# Nanobody design against a DinB family protein from Acidobacteriota

Target, a DinB family protein (possibly a single domain of it): MKHRVMTLAAISLVAVASGLSAHEPSVASQAGLRGEILAEIDAVEKKLLALAGAVPPEKFGWRPGEGVRSVSEVYMHVAGGNYMIPTFIGIKPPEGIDRGMEKSVTEKGKVVAALKQSFDHLRKAVRDTPDADWDSKVKLFGRIDSSKRGVFLLLLNHAHEHLGQSIAYARSNGVAPPWSEGPEPPKPAAKPGS

Starting nanobody, numbered sequentially rather than by an antibody scheme: QVQLVESGGGLVQAGGSLRLSCAASGSISGVIFMGWYRQAPGKQRELVAAIINEGDLYYADSVKGRFTLSRDNAKNTVYLQMNSLKPEDTAVYYCNVLKVTDYWGQGTQVTVSS

The two are predicted to dock like this:
Amino acid sequence: MKHRVMTLAAISLVAVASGLSAHEPSVASQAGLRGEILAEIDAVEKKLLALAGAVPPEKFGWRPGEGVRSVSEVYMHVAGGNYMIPTFIGIKPPEGIDRGMEKSVTEKGKVVAALKQSFDHLRKAVRDTPDADWDSKVKLFGRIDSSKRGVFLLLLNHAHEHLGQSIAYARSNGVAPPWSEGPEPPKPAAKPGS
Amino acid sequence: QVQLVESGGGLVQAGGSLRLSCAASGSISGVIFMGWYRQAPGKQRELVAAIINEGDLYYADSVKGRFTLSRDNAKNTVYLQMNSLKPEDTAVYYCNVLKVTDYWGQGTQVTVSS
Repeated sequence: MKHRVMTLAAISLVAVASGLSAHEPSVASQAGLRGEILAEIDAVEKKLLALAGAVPPEKFGWRPGEGVRSVSEVYMHVAGGNYMIPTFIGIKPPEGIDRGMEKSVTEKGKVVAALKQSFDHLRKAVRDTPDADWDSKVKLFGRIDSSKRGVFLLLLNHAHEHLGQSIAYARSNGVAPPWSEGPEPPKPAAKPGS
Repeated sequence: QVQLVESGGGLVQAGGSLRLSCAASGSISGVIFMGWYRQAPGKQRELVAAIINEGDLYYADSVKGRFTLSRDNAKNTVYLQMNSLKPEDTAVYYCNVLKVTDYWGQGTQVTVSS
């Protein structure tokens, strides 16, 4: 359970004083947390979509080695998480979504579309979960004690870990993340053995 | 910020055509994603067509071959040409642009009578 007294921070463990909360978050605090989580979801989605959009279509099948996910599989894996993990908090994916899509959807347009729509699904799940339910207990993956809040944090972390993976994939294929470029793009110099 | 205004919806007989326009109040150059969603009564909103990063196209299987997405950067406008319309295409159509954040239009109704 979640509503724990924080033993943090204050060097002296005297009463929580100015600057520290002595209580678990109220309903109003959960509303603030919802806004922060939605902002982080928007930020990671924007980066994933910008990066996927910058990768050439012919590179979507590239993988760094056998047994490792390809470019398309990593993006579809993020989408799959956004659709399937909310089922543990009672939220069904849209009609037509299934686990096989990670391997079967490889075309750039479809991958980007699926990724974007999966984040729409995640945002809706966050917006529609009542504040009173955020600490409700769930059995994540059938065995891990968690909460609805914990599921949302997992999904945010999941998207970020695969963003890191996707950045490395893009750079391995000569694609810099769009947000890492300054106002002047790099010169398209000599063809790279093109 | 970018404001989006859709136009071109209406009532049309099955087999007919409509052209939806989405005029943006600011530049649509450098956008990550722009396109059209639709939402039929009682259904979830679905992505119909999109331009990804200036050139890569997506069409939902249900509209592929019938709908054509295009853009005019000078007019900051995105178009959806809808041909061979079916009653199943009846929905509110929403323009969506992702640049700094997602921008959405208010929607335009398309009704296809049988």

Nothing here is measured: all structures and effects on binding are model predictions.

## 1. M34I

With M34I in the nanobody's CDR1, predicted binding is greatly reduced. M34 has no stable contact with the target, yet the mutant cannot be placed with confidence, so contacts do not explain the loss. This position usually faces the nanobody core, where a branched side chain might disturb the neighbouring loop.

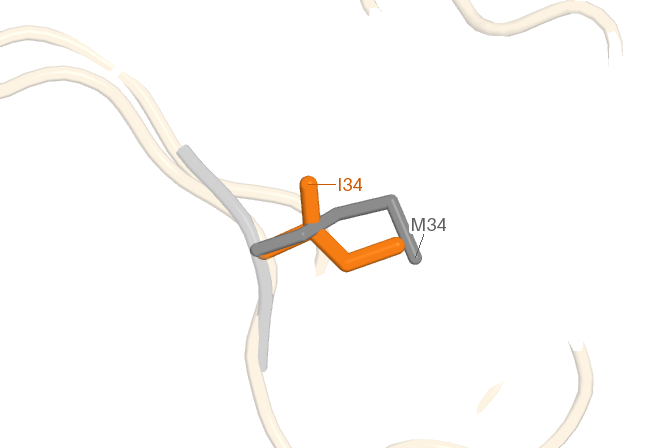
M34I, with no target residue near enough to draw; close-ups show old side chains in gray, new ones in orange and target residues in blue. Each close-up shows one of several predicted models, with close polar atoms joined by dashes; some don't hold up in repeat predictions, and the text doesn't count them.

## 2. I32L, Y58Q, V100Q

The modelled interface deteriorates sharply with I32L, Y58Q and V100Q. In the baseline, I32 rests on target L49 and A50, Y58 in CDR2 covers target G109, K110 and A113, and V100 in CDR3 grazes target K46. No reliable pose remains. Losing the flat aromatic ring is a plausible cause, though the replacements cannot be separated.

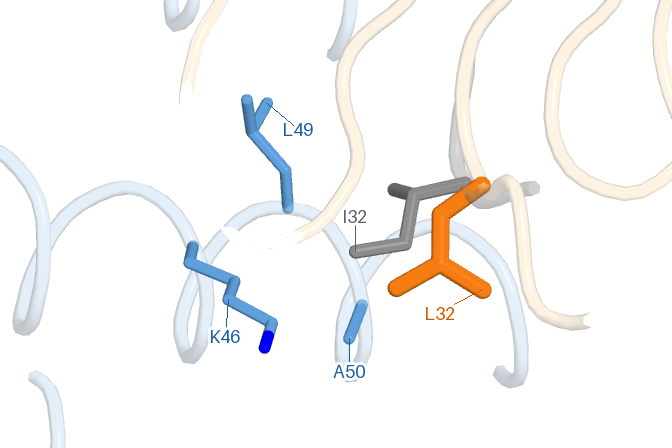
I32L beside target K46, L49 and A50.

## 3. F33L, M34I, V100R

Combining F33L, M34I and V100R gives a mutant far less likely to bind, by the model. Its position on the target is uncertain. F33L removes the ring lying against target K116, and V100R brings positive charge near target K46. Either could hurt, but M34I already causes a large drop alone.

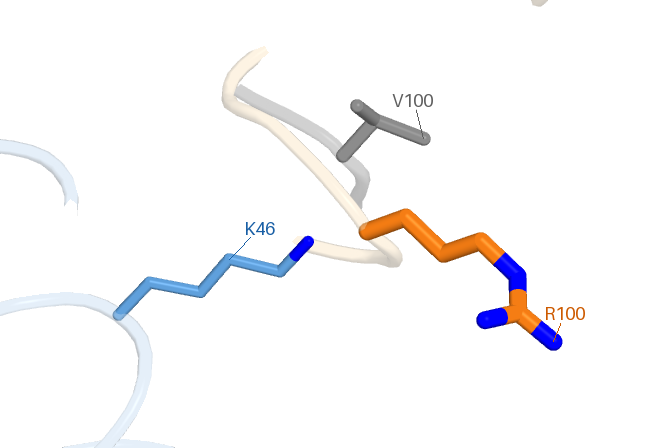
V100R near target K46.

## 4. Y58L, L98G, D102G

Y58L, L98G and D102G together reduce predicted binding severely. They remove the ring over target G109, K110 and A113, the leucine touching target L49, and the salt bridge to target K116. The acid near target E45 also goes, but any relief from repulsion seems outweighed, as the model finds no convincing arrangement.

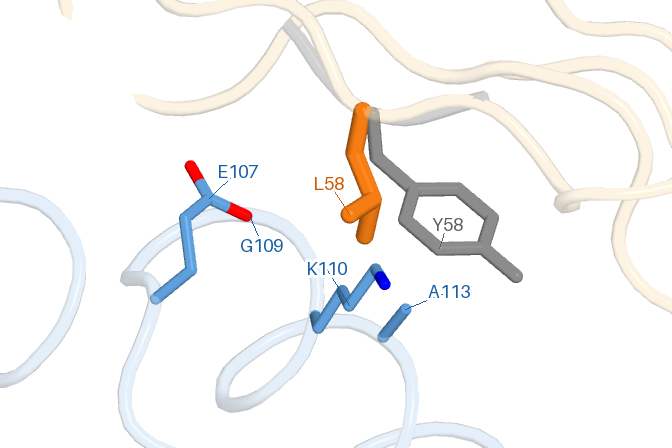
Y58L with target E107, G109, K110 and A113.

## 5. E54G

Under E54G, in CDR2, the modelled interface deteriorates greatly. E54 makes no lasting target contact, so no lost interaction accounts for the mutant's unresolved placement. The starting design remains the baseline.

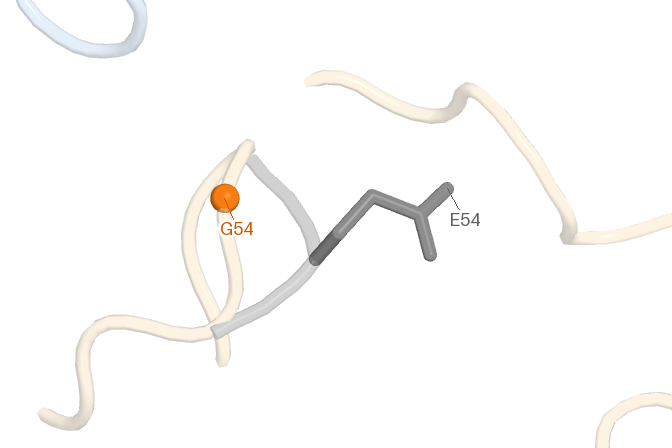
E54G, with no target residue within drawing range.

## 6. I32V, E54G, T101S

With I32V, E54G and T101S, predicted binding is improved. The nanobody shifts, and the smaller V32 reaches target K46 as well as L49 and A50. G54 stays clear of the target, while S101 in CDR3 brushes target D42.

N53 moves its hydrogen bond from the backbone of target G53 to that of A50. L98 now lies against target E45, framework Y37 gains packing on target D120, and D102 no longer sits near the like charge of E45. Since E54G alone does badly, its effect appears to depend on the accompanying replacements. This mutant becomes the baseline.

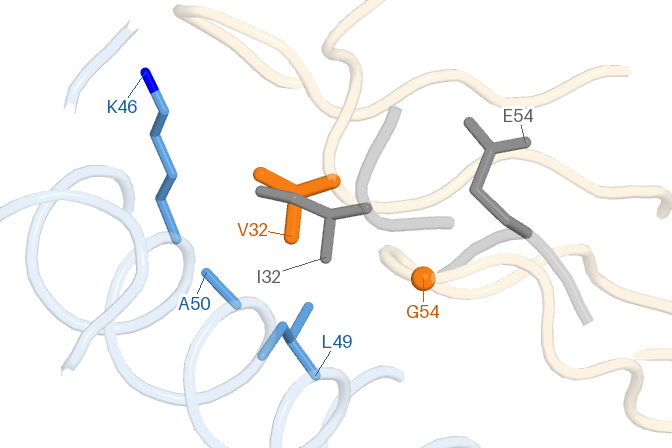
I32V and E54G, with target K46, L49 and A50.

## 7. D56S, N96A, L98E

After D56S, N96A and L98E, the nanobody is much less likely to bind, by the model. D56 in CDR2 forms a salt bridge with target K108 and N96 in CDR3 hydrogen-bonds to target K116; the new side chains cannot reproduce these links. L98E also puts an acid where leucine meets target E45. Any of these could explain the lack of a dependable pose.

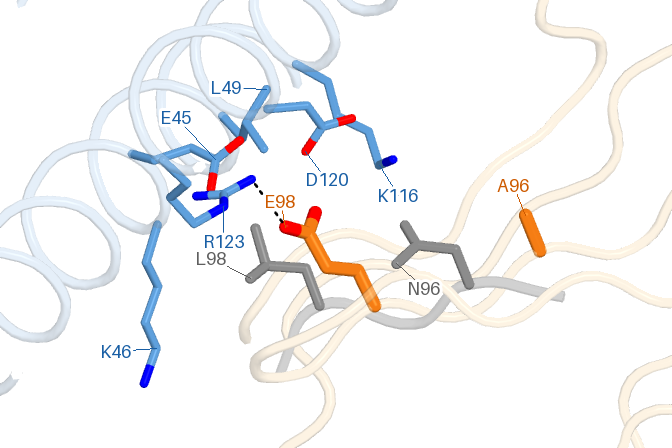
L98E and N96A among target E45, K46, K116 and D120.

## 8. V32T, F33P, N53Q

Predicted binding falls steeply with V32T, F33P and N53Q, and the docking becomes uncertain. Threonine brings a hydroxyl to the largely nonpolar contact with target L49 and A50. Proline removes the ring against target K116 and constrains the backbone. Glutamine may be too long to keep the hydrogen bond that N53 makes to target A50.

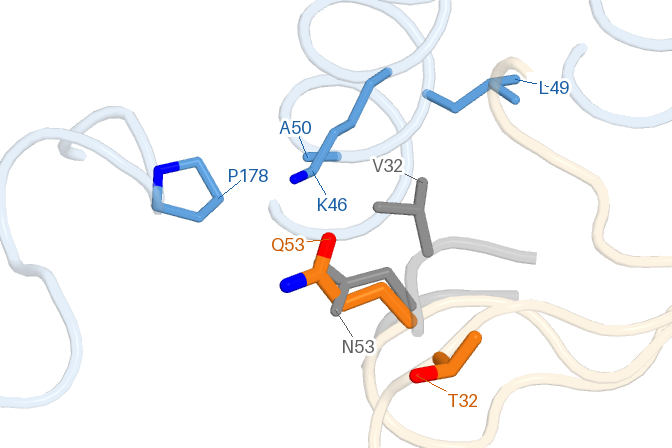
N53Q and V32T near target K46, L49 and A50.

## 9. V32N, I52N, Y58Q

The mutant carrying V32N, I52N and Y58Q has a modelled interface that deteriorates drastically. Each replacement puts a polar amide where the baseline packs: V32 on target K46, L49 and A50, I52 in CDR2 on target V112, and Y58 around target A113. Amides are costly to bury without hydrogen-bond partners, which may be why no credible pose emerges.

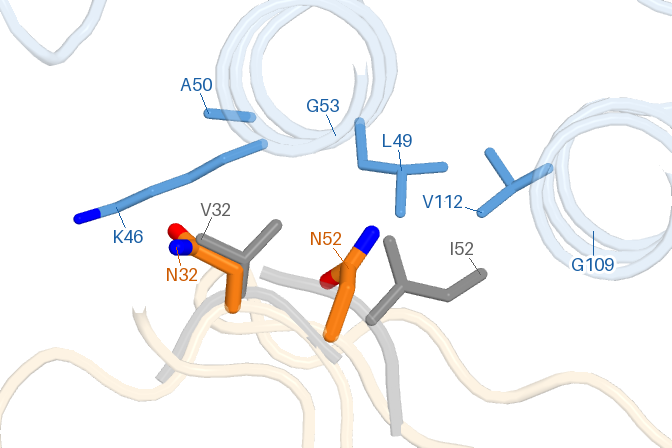
V32N and I52N facing target L49, A50 and V112.

## 10. V32I, N53F

V32I with N53F leaves the nanobody far less likely to bind, by the model. No orientation is trustworthy. Phenylalanine is bulky and cannot make N53's side-chain hydrogen bond to the backbone of target A50. V32I also restores the pairing of I32 with G54 that fares poorly in mutant 5, so neither replacement can be singled out.

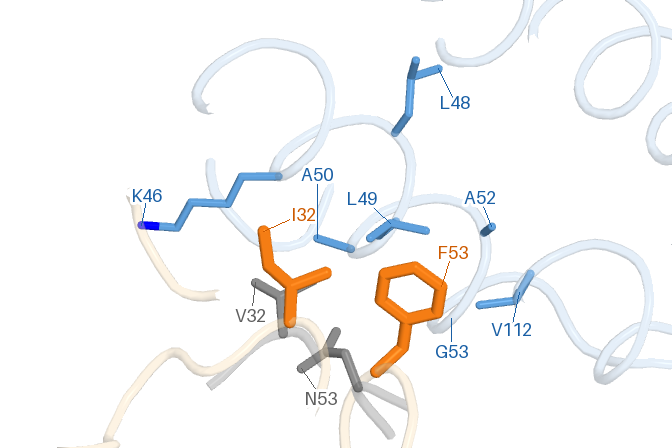
N53F and V32I with target K46, L49, A50 and G53.

## 11. G55K

With G55K in CDR2, the modelled interface improves. Neither glycine nor lysine makes a persistent target contact here, so the benefit seems indirect, perhaps through loop shape. F33 gains packing on target L49, L98 reaches target K46, and K99 forms a backbone hydrogen bond with that same lysine, while Y58 loses touch with target K110. G55K joins the baseline.

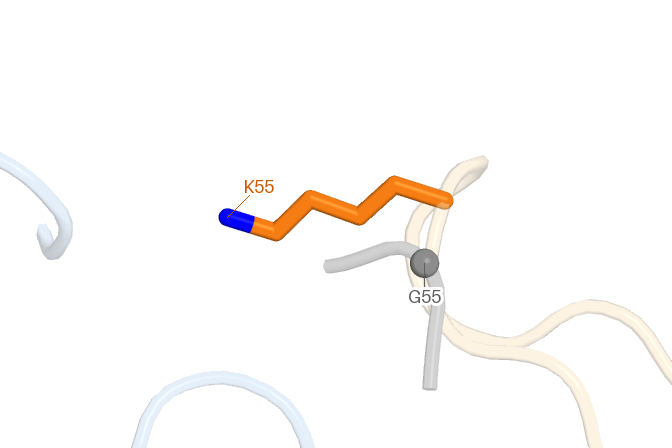
G55K, with no target residue close enough to show.

## 12. F33E, L98K

When F33E and L98K are introduced, predicted binding is heavily reduced. In the baseline, F33 lies against target L49 and K116, and L98 against target E45 and K46. The new charges might in principle pair with K116 and E45, yet the model settles on no clear pose. This suggests that these sites favor nonpolar packing against the carbon portions of the charged target side chains.

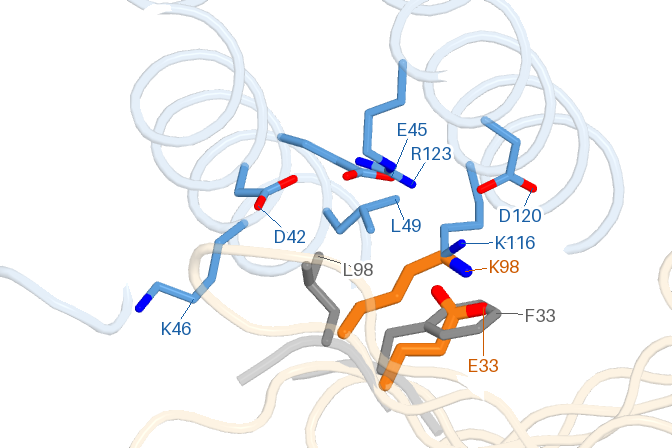
L98K and F33E amid target E45, K46, L49 and K116.

## 13. I52V, V100A

I52V and V100A make the nanobody more likely to bind, by the model. Where I52 packs against target V112, V52 only skims target L49, G53 and V112. A100, like V100, lightly touches target D42 and K46.

The gains lie elsewhere: L57 meets target K108, and Y58 recovers target K110. Smaller side chains may let CDR2 settle better, though neither replacement is tested alone. Both enter the baseline.

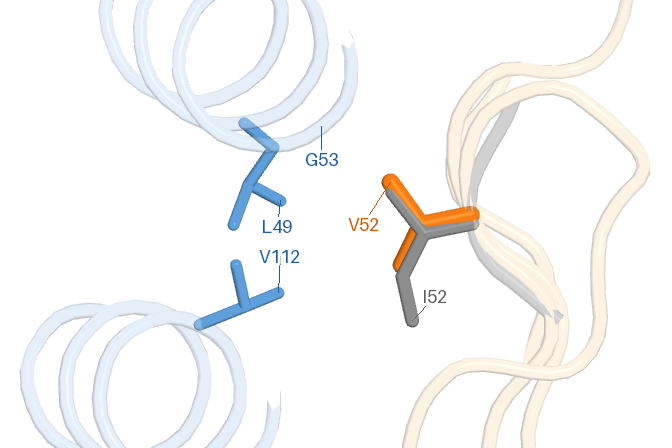
I52V near target L49, G53 and V112.

## 14. F33L, N53D

For F33L plus N53D, the modelled interface deteriorates severely. Leucine offers less surface than the ring spanning target L49 and K116. Aspartate matches asparagine in size but lacks its hydrogen-bond donor, the likely link to the backbone of target A50. Either change could account for the loss of a well-defined pose.

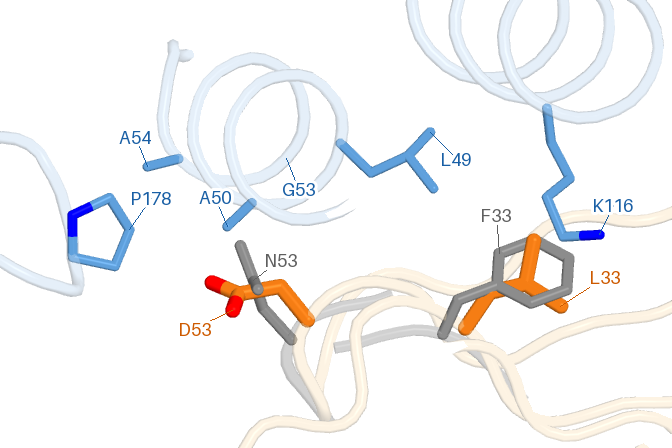
N53D and F33L with target L49, A50, G53 and K116.

## 15. N96E, L98S

With N96E and L98S, predicted binding is much reduced. E96 turns the hydrogen bond with target K116 into a salt bridge, but S98 gives up the packing on target E45 and K46 and merely grazes K116.

Packing is also lost between Y37 and target D120, L57 and target K108, and D102 and target R123. D102 again approaches the like charge of target E45. The new salt bridge apparently cannot offset these losses.

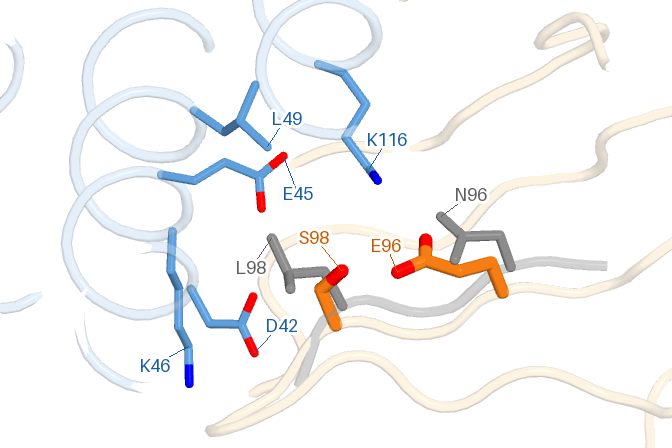
L98S and N96E with target E45, K46, L49 and K116.

## What the predictions favor

The best design is mutant 13, which carries I32V, I52V, E54G, G55K, V100A and T101S. Its interface is confidently modelled, and it is predicted to be far more likely to bind than the starting nanobody.

Final sequence: QVQLVESGGGLVQAGGSLRLSCAASGSISGVVFMGWYRQAPGKQRELVAAIVNGKDLYYADSVKGRFTLSRDNAKNTVYLQMNSLKPEDTAVYYCNVLKASDYWGQGTQVTVSS

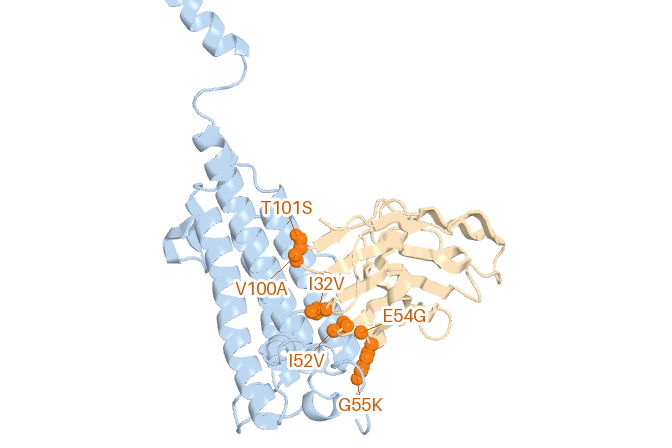
The final complex, with the target in pale blue, the nanobody in pale orange and side chains that differ from the start as orange spheres.

On the target helix running from E45 to A50, the predictions favor compact nonpolar side chains at nanobody positions 32 and 98, an aromatic at 33, and a short hydrogen-bond donor at 53. The backbone of K99 adds a bond to target K46.

Along the target stretch from K108 to R123, the nanobody's L47, L57 and aromatic Y58 supply packing. Target K116 is a hub, receiving hydrogen bonds from Y37 and N96, a salt bridge from D102 and packing from F33. Acidic D61 and D102 pair with target K110 and R123 respectively, although D102 also lies near target D120. Framework Q44 reaches the target loop at P94 and E95.

Modest trimming at nanobody positions 32, 52 and 100 is favored in the combinations tried, as is lysine at 55. The predictions argue against M34I, E54G on its own, polar or charged side chains at the nonpolar packing sites, and losing the ring at 33 or 58 or the amide of N53. Most of these warnings come from combined replacements, so the share of each is uncertain.